A phenylalanine sits in a loop of the target, a HEPN domain-containing protein, with a leucine two positions along and a helix of mixed charged and hydrophobic residues nearby. The binder designed against it was an 84-residue minibinder.

Target sequence: MMVSNEEIRQNWKKIDGQLKEARRFLDEEKIDDALYFVWIAAENIVNSLKTAVNGFYLKDHRQKTYLLKDYFVLGMLKKDYSKTFKRLSKYRLVAEFHPYTSIPKDYSEKDVVNYLEEIENMRKETEKILSKRGVLK

Starting binder: SLRAEHARVLDRATEIERQLLQIGVIGPDGDESMEPDGVERAYESADLSPENRARGAELLAERKEVMPRVNDLRARLEAAIAAQ

Backbone model:
């Protein structure tokens, strides 16, 4: 199913709010909630990017981690965000369901701050791509 | 070049996946790729017309040839970038 540029724009607008929530939770020292919103923002950035590039919502016949690596090796993204994305995807279960999960909590406040900064950079790069392709503005 | 070849093979893989979605083998949620052989299992369990059954078989056969190439080119490009 093809996804319109307007649908991408609507998804894109959610990302700013999600990053603002992540920052607010960090300021409140609610680290798990902050990580969850960093994850949601990261996923929505990737969904917007691959939809704009591929013209449809292509869920995970190539995992989003590999997709980010493909975009990096192709030169579309200047940085390889795949490692941070993979860590966020793993830790969201701990952040969302702790203490009800057996997954070890292996992230600190400093880690979440670093993940947020990485995802903010990914958003900026993706925004340039979407603008260049006429999706934004 | 290696980058141009990777882009070309990746475009082919993307088109195969688009057609698998269109005929109903895979869903928009993408759960099928989470496990080895997940797309193949989805094909076997899908309720497809005879025409789409035949088309899906062709797409899976092509996918089986293309995806190892995508993965190999990604690995080679990653290594080349890391060497610089």
């Amino acid at each position: 199913m093809m996804v319109s540029n307007e649908e991408i724009r609507q998804n894109w607008k959610k990302i700013d709010g999600q990053l603002k929530e992540a920052r607010r939770f960090l300021d409140e020292e609610k680290i798990d909630d902050a990580l969850y919103f960093v994850w949601i923002a990261a996923e929505n950035i990737v969904n917007s990017l691959k939809t704009a590039v591929n013209g449809f919502y292509l869920k995970d016949h190539r995992q989003k981690t590999y997709l980010l690596k493909d975009y990096f090796v192709l030169g579309m993204l200047k940085k390889d965000y795949s490692k941070t994305f993979k860590r966020l995807s793993k830790y969201r279960l701990v952040a969302e369901f702790h203490p009800y999960t057996s997954i070890p909590k292996d992230y600190s406040e400093k880690d979440v701050v670093n993940y947020l900064e990485e995802i903010e950079n990914m958003r900026k790069e993706t925004e340039k791509i979407l603008s260049k392709r006429g999706v934004l503005k | 070049s290696l980058r141009a070849e990777h882009a070309r093979v990746l475009d082919r893989a993307t088109e195969i996946e688009r057609q698998l979605l269109q005929i109903g083998v895979i869903g928009p949620d993408g759960d099928e790729s989470m496990e080895p052989d997940g797309v193949e299992r989805a094909y076997e369990s899908a309720d497809l017309s005879p025409e789409n059954r035949a088309r899906g078989a062709e797409l899976l056969a092509e996918r089986k040839e293309v995806m190892p190439r995508v993965n190999d080119l990604r690995a080679r490009l990653e290594a080349a970038i890391a060497a610089q």

The structures and the changes in binding described here were all computed, and none was measured. The starting binder had no reliably predicted placement on the target. Each variant was built on the best design so far, called the working design, and compared with it.

## Variant 1: position 17

With glutamine in place of Glu17, in the binder's first helix, predicted affinity fell. The mutation removed a negative charge at nearly constant size. Neither version docked convincingly, so the comparison was uncertain and no contact could explain it. Glu17 stayed.

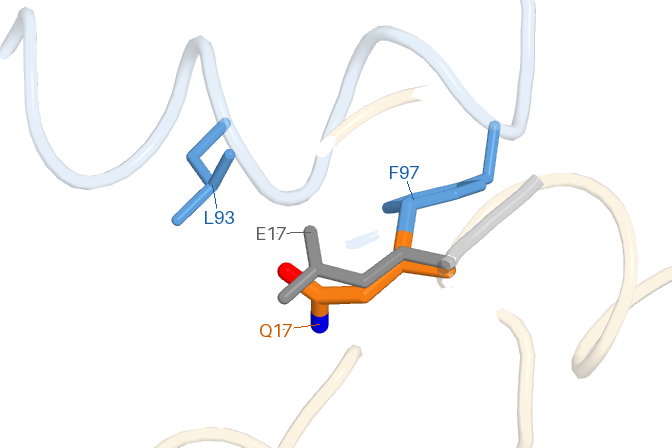
Glutamine (orange) in place of Glu17 (gray), with the old binder laid onto the new pose and target Leu93 and Phe97 in blue. In every panel, a dashed line is a polar contact in that particular model; the text counts only contacts that most of the models share.

## Variant 2: position 28

Glutamine in place of Pro28, in a binder loop, had a positive predicted effect. A credible complex now appeared, with Gln28 lying against target Met1 and hydrogen bonding to its backbone. The backbone of Gln28 also formed a hydrogen bond with that of target Lys59. Proline has neither a polar side chain nor a backbone NH, so glutamine probably gave the loop new ways to anchor. This became the working design.

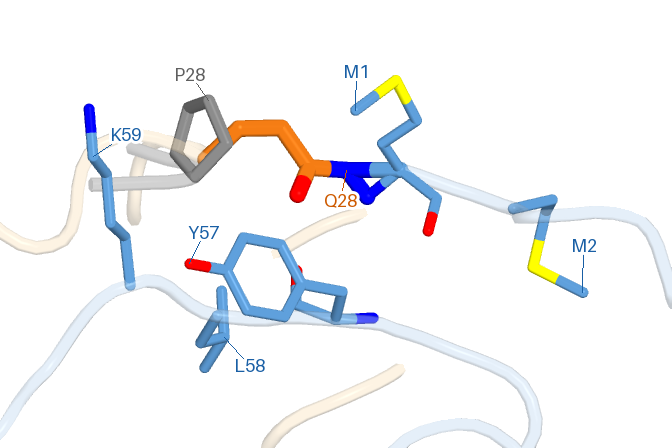
Glutamine in place of Pro28, with target Met1, Met2, Tyr57, Leu58 and Lys59.

## Variant 3: position 6

Aspartate in place of His6, in the first helix, was predicted to be very harmful. The histidine had hydrogen bonded to target Asp70 and rested against target Leu74, whereas the variant had no dependable pose. Aspartate likely set one negative charge against another while offering the leucine less surface. His6 was kept.

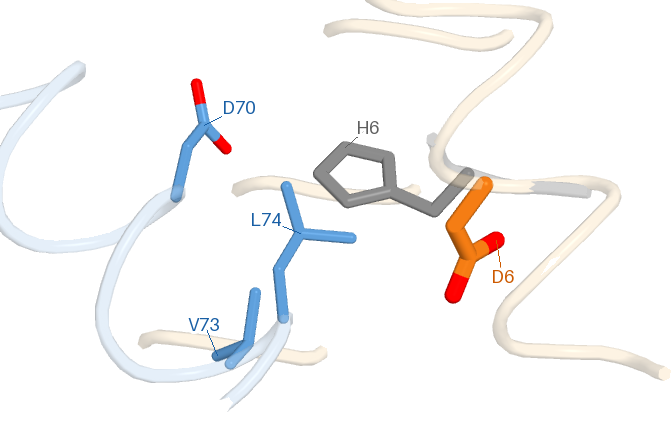
Aspartate in place of His6, overlaid on the earlier pose, with target Asp70, Val73 and Leu74.

## Variant 4: positions 7, 74 and 78

This variant combined lysine in place of Ala7, glutamate in place of Arg74 and leucine in place of Glu78. It was expected to be a much weaker binder, and was dropped.

Ala7 had only grazed target Leu74. In the binder's third helix, Arg74 had lain against target Tyr66, Lys69 and Asp70, forming a salt bridge with the aspartate. Glu78 had paired with target Lys69, though it also sat near the like charge of target Asp80. Disrupting this charge pairing could explain why the variant no longer docked reliably, but no single mutation could be blamed.

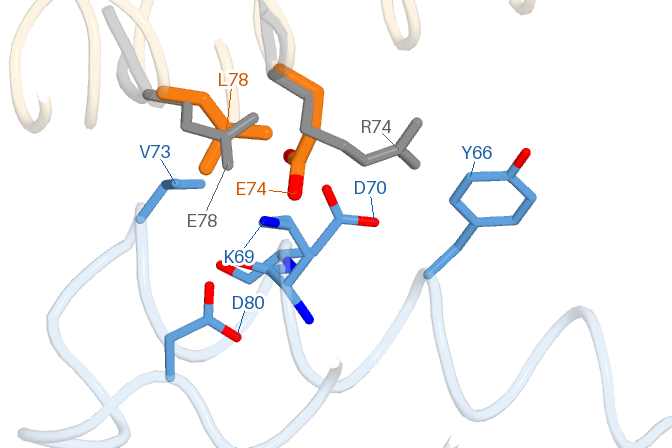
Glutamate in place of Arg74 and leucine in place of Glu78, overlaid on the earlier pose, with target Tyr66, Lys69, Asp70, Val73 and Asp80.

## Variant 5: position 26

Leucine in place of Ile26, in the binder loop, was predicted to be harmless, with no real gain. Both side chains nestled against target Leu58, suggesting that branching mattered little at this size and hydrophobicity. The working design retained Ile26.

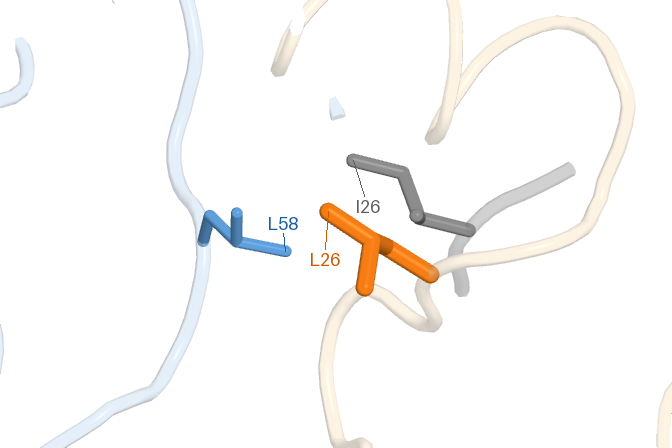
Leucine in place of Ile26, beside target Leu58.

## Variant 6: position 18

Predicted affinity fell sharply with valine in place of Arg18, in the first helix. The arginine had lain against target Phe56, the loop phenylalanine, and without it the placement became uncertain. Arginine's long chain and flat tip suit an aromatic ring, while valine was probably too short and is also less comfortable in a helix. Arg18 remained.

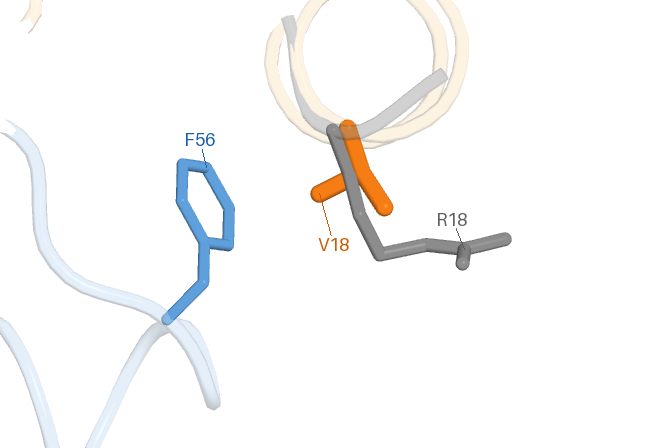
Valine in place of Arg18, overlaid on the earlier pose, with target Phe56.

## Variant 7: position 74

Methionine in place of Arg74 had a strongly negative predicted effect, and no trustworthy pose survived. Methionine can imitate the greasy stem of arginine, which had rested along target Tyr66 and Lys69, but it cannot form the salt bridge to target Asp70. Length alone was apparently not enough, and the mutation was discarded.

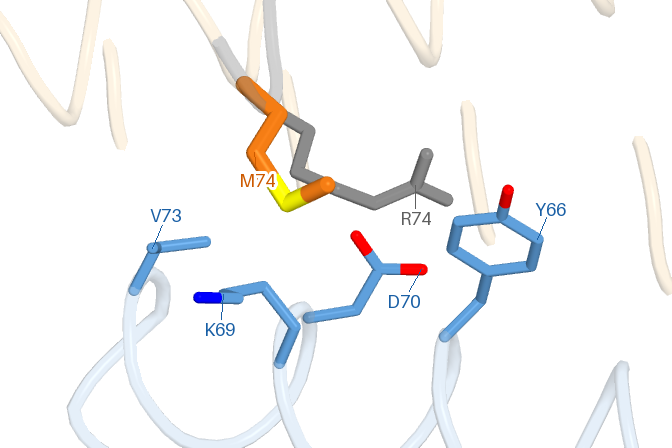
Methionine in place of Arg74, overlaid on the earlier pose, with target Tyr66, Lys69, Asp70 and Val73.

## Variant 8: position 28

With leucine in place of Gln28, the design was expected to be a far weaker binder. As with proline at this loop position, there was no convincing complex. Leucine restores neither the polarity of glutamine nor its side-chain hydrogen bond to the backbone of target Met1, which may be why it could not substitute. Gln28 stayed.

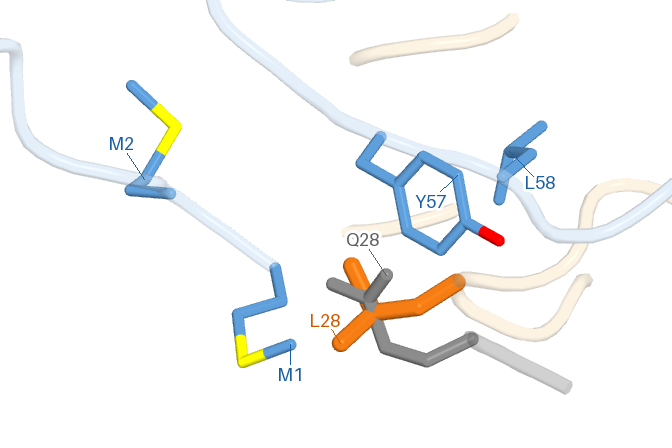
Leucine in place of Gln28, overlaid on the earlier pose, with target Met1, Met2, Tyr57 and Leu58.

## Variant 9: position 74

Glutamate in place of Arg74, this time alone, was predicted to be severely harmful. The pose again became unreliable, so this mutation was damaging even without its companions from variant 4. Like methionine, glutamate could not form the salt bridge to target Asp70, and it presumably added repulsion. Arg74 was retained.

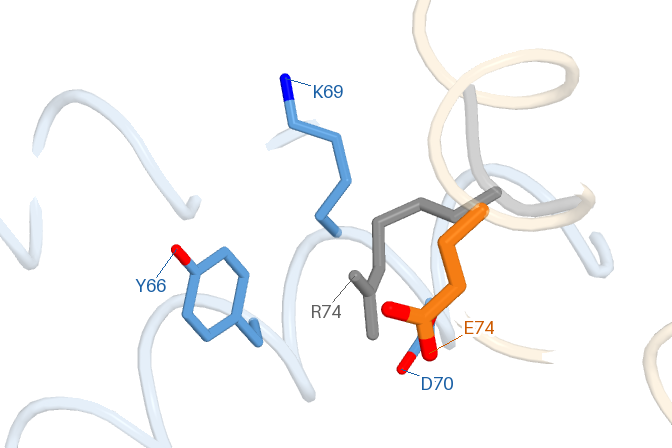
Glutamate in place of Arg74, overlaid on the earlier pose, with target Tyr66, Lys69 and Asp70.

## Variant 10: positions 10, 21 and 74

Glutamine in place of Leu10, phenylalanine in place of Leu21 and phenylalanine in place of Arg74 came together, and predicted affinity fell steeply. In the first helix, Leu10 had touched target Asp70, and Leu21 had sat against target Phe56 and Leu58. The variant had no credible placement. Losing Arg74 could have been enough, given the earlier results, so little could be learned about the other mutations. None was kept.

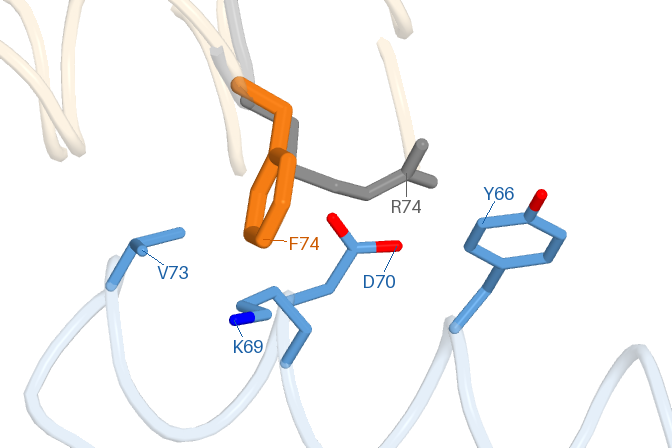
Phenylalanine in place of Arg74, overlaid on the earlier pose, with target Tyr66, Lys69, Asp70 and Val73.

## Variant 11: positions 3, 14 and 77

For lysine in place of Arg3, asparagine in place of Thr14 and methionine in place of Leu77, the combined predicted effect was strongly negative. Arg3, early in the first helix, had hydrogen bonded to the backbone of target Val73 and touched target Leu74. Thr14 had met target Asn54 and Phe56, while Leu77, in the third helix, had met Val73. These fairly conservative mutations left no dependable pose, and their effects could not be separated. The working design stood.

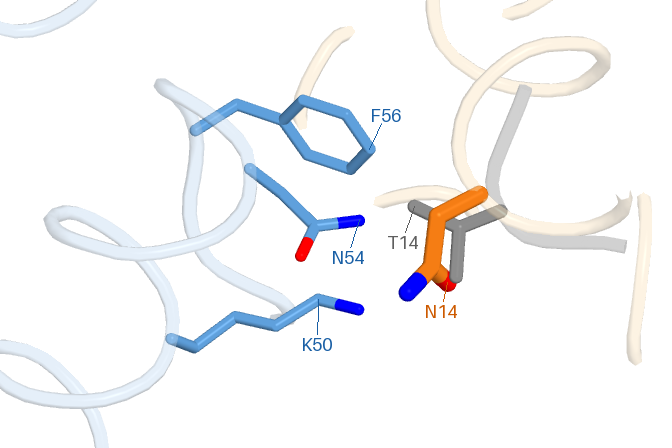
Asparagine in place of Thr14, with target Lys50, Asn54 and Phe56.

## Variant 12: position 10

Methionine in place of Leu10 made for a much weaker expected binder. The leucine had been in contact with target Asp70, and the variant did not dock reliably. That contact hardly explained so large an effect, though leucine's compact, branched shape may have mattered. Leu10 stayed.

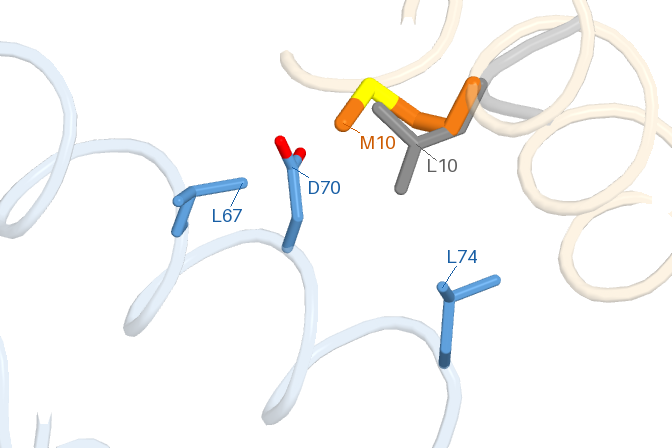
Methionine in place of Leu10, overlaid on the earlier pose, with target Leu67, Asp70 and Leu74.

## Variant 13: position 32

With phenylalanine in place of Glu32, in the binder loop, predicted affinity rose sharply. The glutamate had made no lasting contact, but the ring settled against target Leu58. Nearby, the backbone of binder Ser33 gained a hydrogen bond to target Asp60, while binder Met34 lost touch with that residue. Covering the leucine plausibly helped, as might removing a negative charge near Asp60. This became the working design.

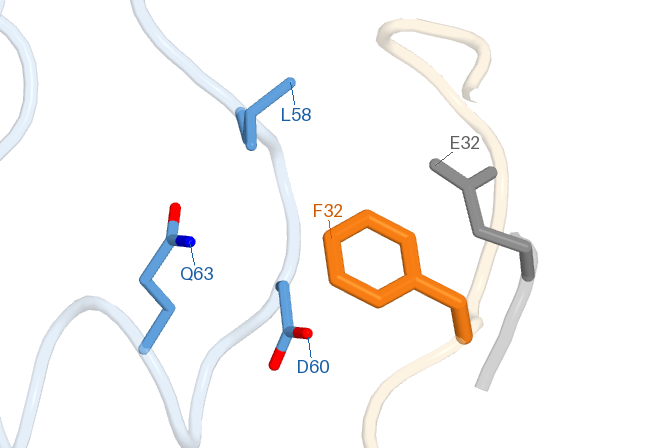
Phenylalanine in place of Glu32, with target Leu58, Asp60 and Gln63.

## Variant 14: position 26

Tryptophan in place of Ile26 was predicted to be very harmful. The new ring lay against target Met1 instead of Leu58, and the pose shifted. Binder Gln28 lost its packing with target Met1 and Tyr57, along with its hydrogen bond to the Tyr57 backbone. Since leucine had been tolerated, tryptophan was probably too bulky. Ile26 was kept.

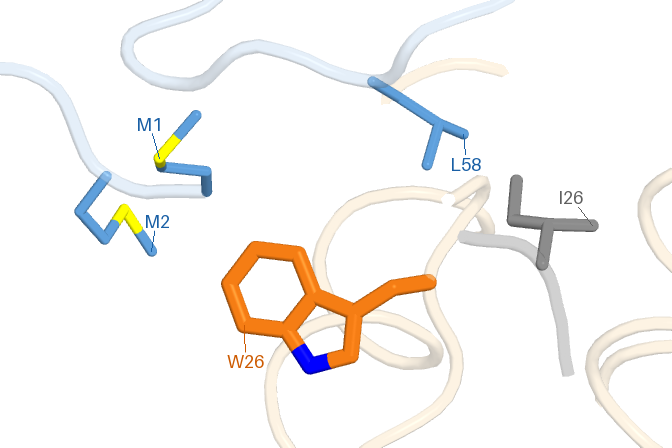
Tryptophan in place of Ile26, with target Met1, Met2 and Leu58.

## Variant 15: positions 3, 29 and 38

Lysine in place of Arg3, glycine in place of Asp29 and aspartate in place of Gly38 were together predicted to be helpful. Lys3 touched target Leu74 as arginine had, loop position 29 still only brushed target Lys59, and position 38, in the second helix, still had no stable contact.

The differences lay elsewhere in the binder. Leu21 reached target Met1, and Met34 gained contact with target Leu58 and a backbone hydrogen bond to target Asp60. Gln28 let go of target Tyr57 and Lys59. Glycine may have let the loop resettle, but no mutation could be credited individually. All three entered the working design.

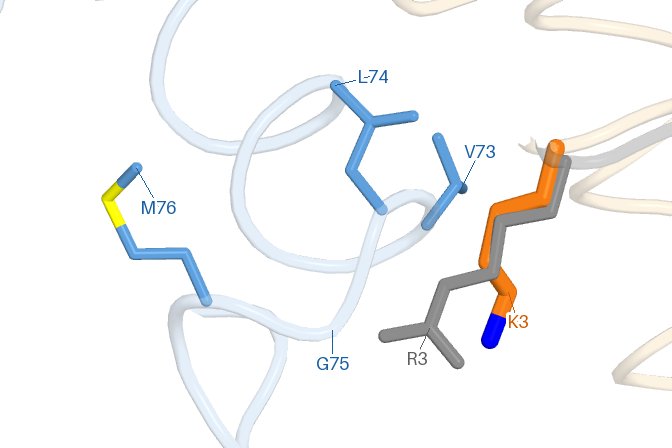
Lysine in place of Arg3, with target Val73, Leu74, Gly75 and Met76.

## Variant 16: positions 6, 21 and 58

Predicted affinity dropped a long way with phenylalanine in place of His6, isoleucine in place of Leu21 and isoleucine in place of Glu58. Phe6 lay against target Asp70, Val73 and Leu74 but, like aspartate earlier, did not reproduce histidine's hydrogen bond to Asp70. Ile21 kept target Phe56 and lost Met1 and Met2. Binder position 58, in the third helix, made no persistent contact either way.

Binder Thr14 also lost target Phe56, and binder Glu17 lost target Leu58 and its hydrogen bond to Gln63. New contacts from binder Gln28 to target Met1 and binder Met34 to target Gln63 apparently did not compensate. The first helix may have been less well seated, and the set was discarded.

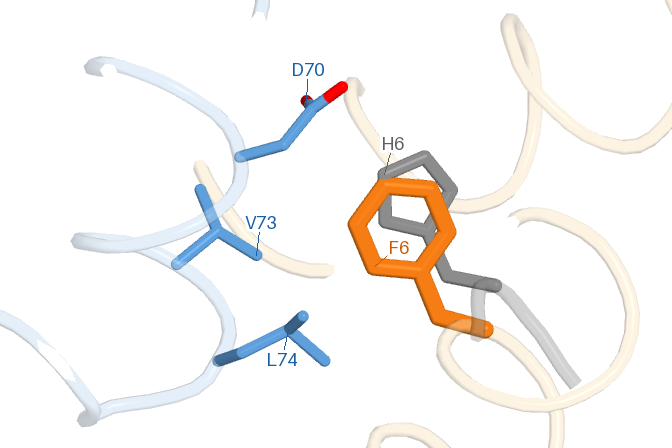
Phenylalanine in place of His6, with target Asp70, Val73 and Leu74.

## Variant 17: positions 7, 28 and 81

Methionine in place of Ala7, glutamate in place of Gln28 and threonine in place of Ile81 gave what was expected to be a much weaker binder. Met7 reached target Met76, Glu28 stayed against target Met1 and hydrogen bonded to its backbone, and binder Met34 gained target Gln63. However, the smaller Thr81, in the third helix, kept target Phe72 but lost Val73. Binder Thr14 and Glu17 also lost target Phe56 and Leu58, respectively. The losses may have outweighed the gains, though the responsible mutation was unclear. None was adopted.

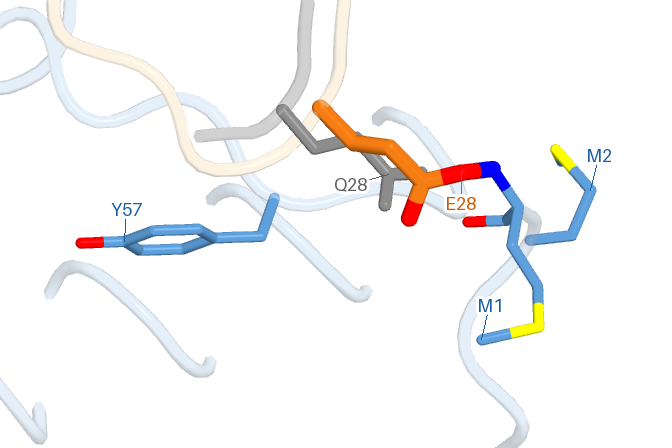
Glutamate in place of Gln28, with target Met1, Met2 and Tyr57.

## The final design

Variant 15 was the best overall, with a confidently modelled interface and far stronger predicted binding than the start. It carried the new residues Lys3, Gln28, Gly29, Phe32 and Asp38.

Final binder: SLKAEHARVLDRATEIERQLLQIGVIGQGGDFSMEPDDVERAYESADLSPENRARGAELLAERKEVMPRVNDLRARLEAAIAAQ

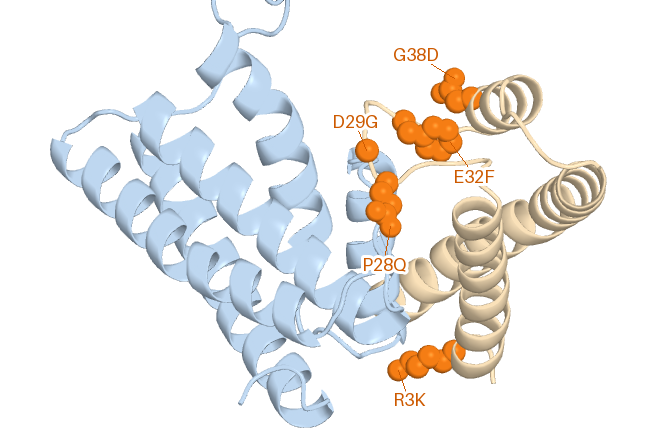
The whole final complex, with the target pale blue, the binder pale orange and side chains that differ from the start as orange spheres.

## What the target wants

The predictions favored covering target Phe56, Leu58, Met1 and Met2. Binder Thr14, Glu17, the long Arg18 and Leu21 surrounded the phenylalanine, with Glu17 also bonding to target Lys50 and Gln63. In the binder loop, they favored a medium aliphatic side chain at 26, glutamine over proline or leucine at 28, and phenylalanine over glutamate at 32, although Phe32 was not among the final model's steady contacts.

Along the target helix, Asp70 was best served by a positive arginine at binder position 74, a hydrogen-bonding histidine at 6 and leucine at 10. Binder Glu78 paired with target Lys69, and the hydrophobic Leu77 and Ile81 covered target Val73 and Phe72, though these three were never changed alone.

The predictions argued against acidic residues facing target Asp70, losing the charge at binder position 74, a short side chain at 18, methionine at 10 and a bulky ring at 26.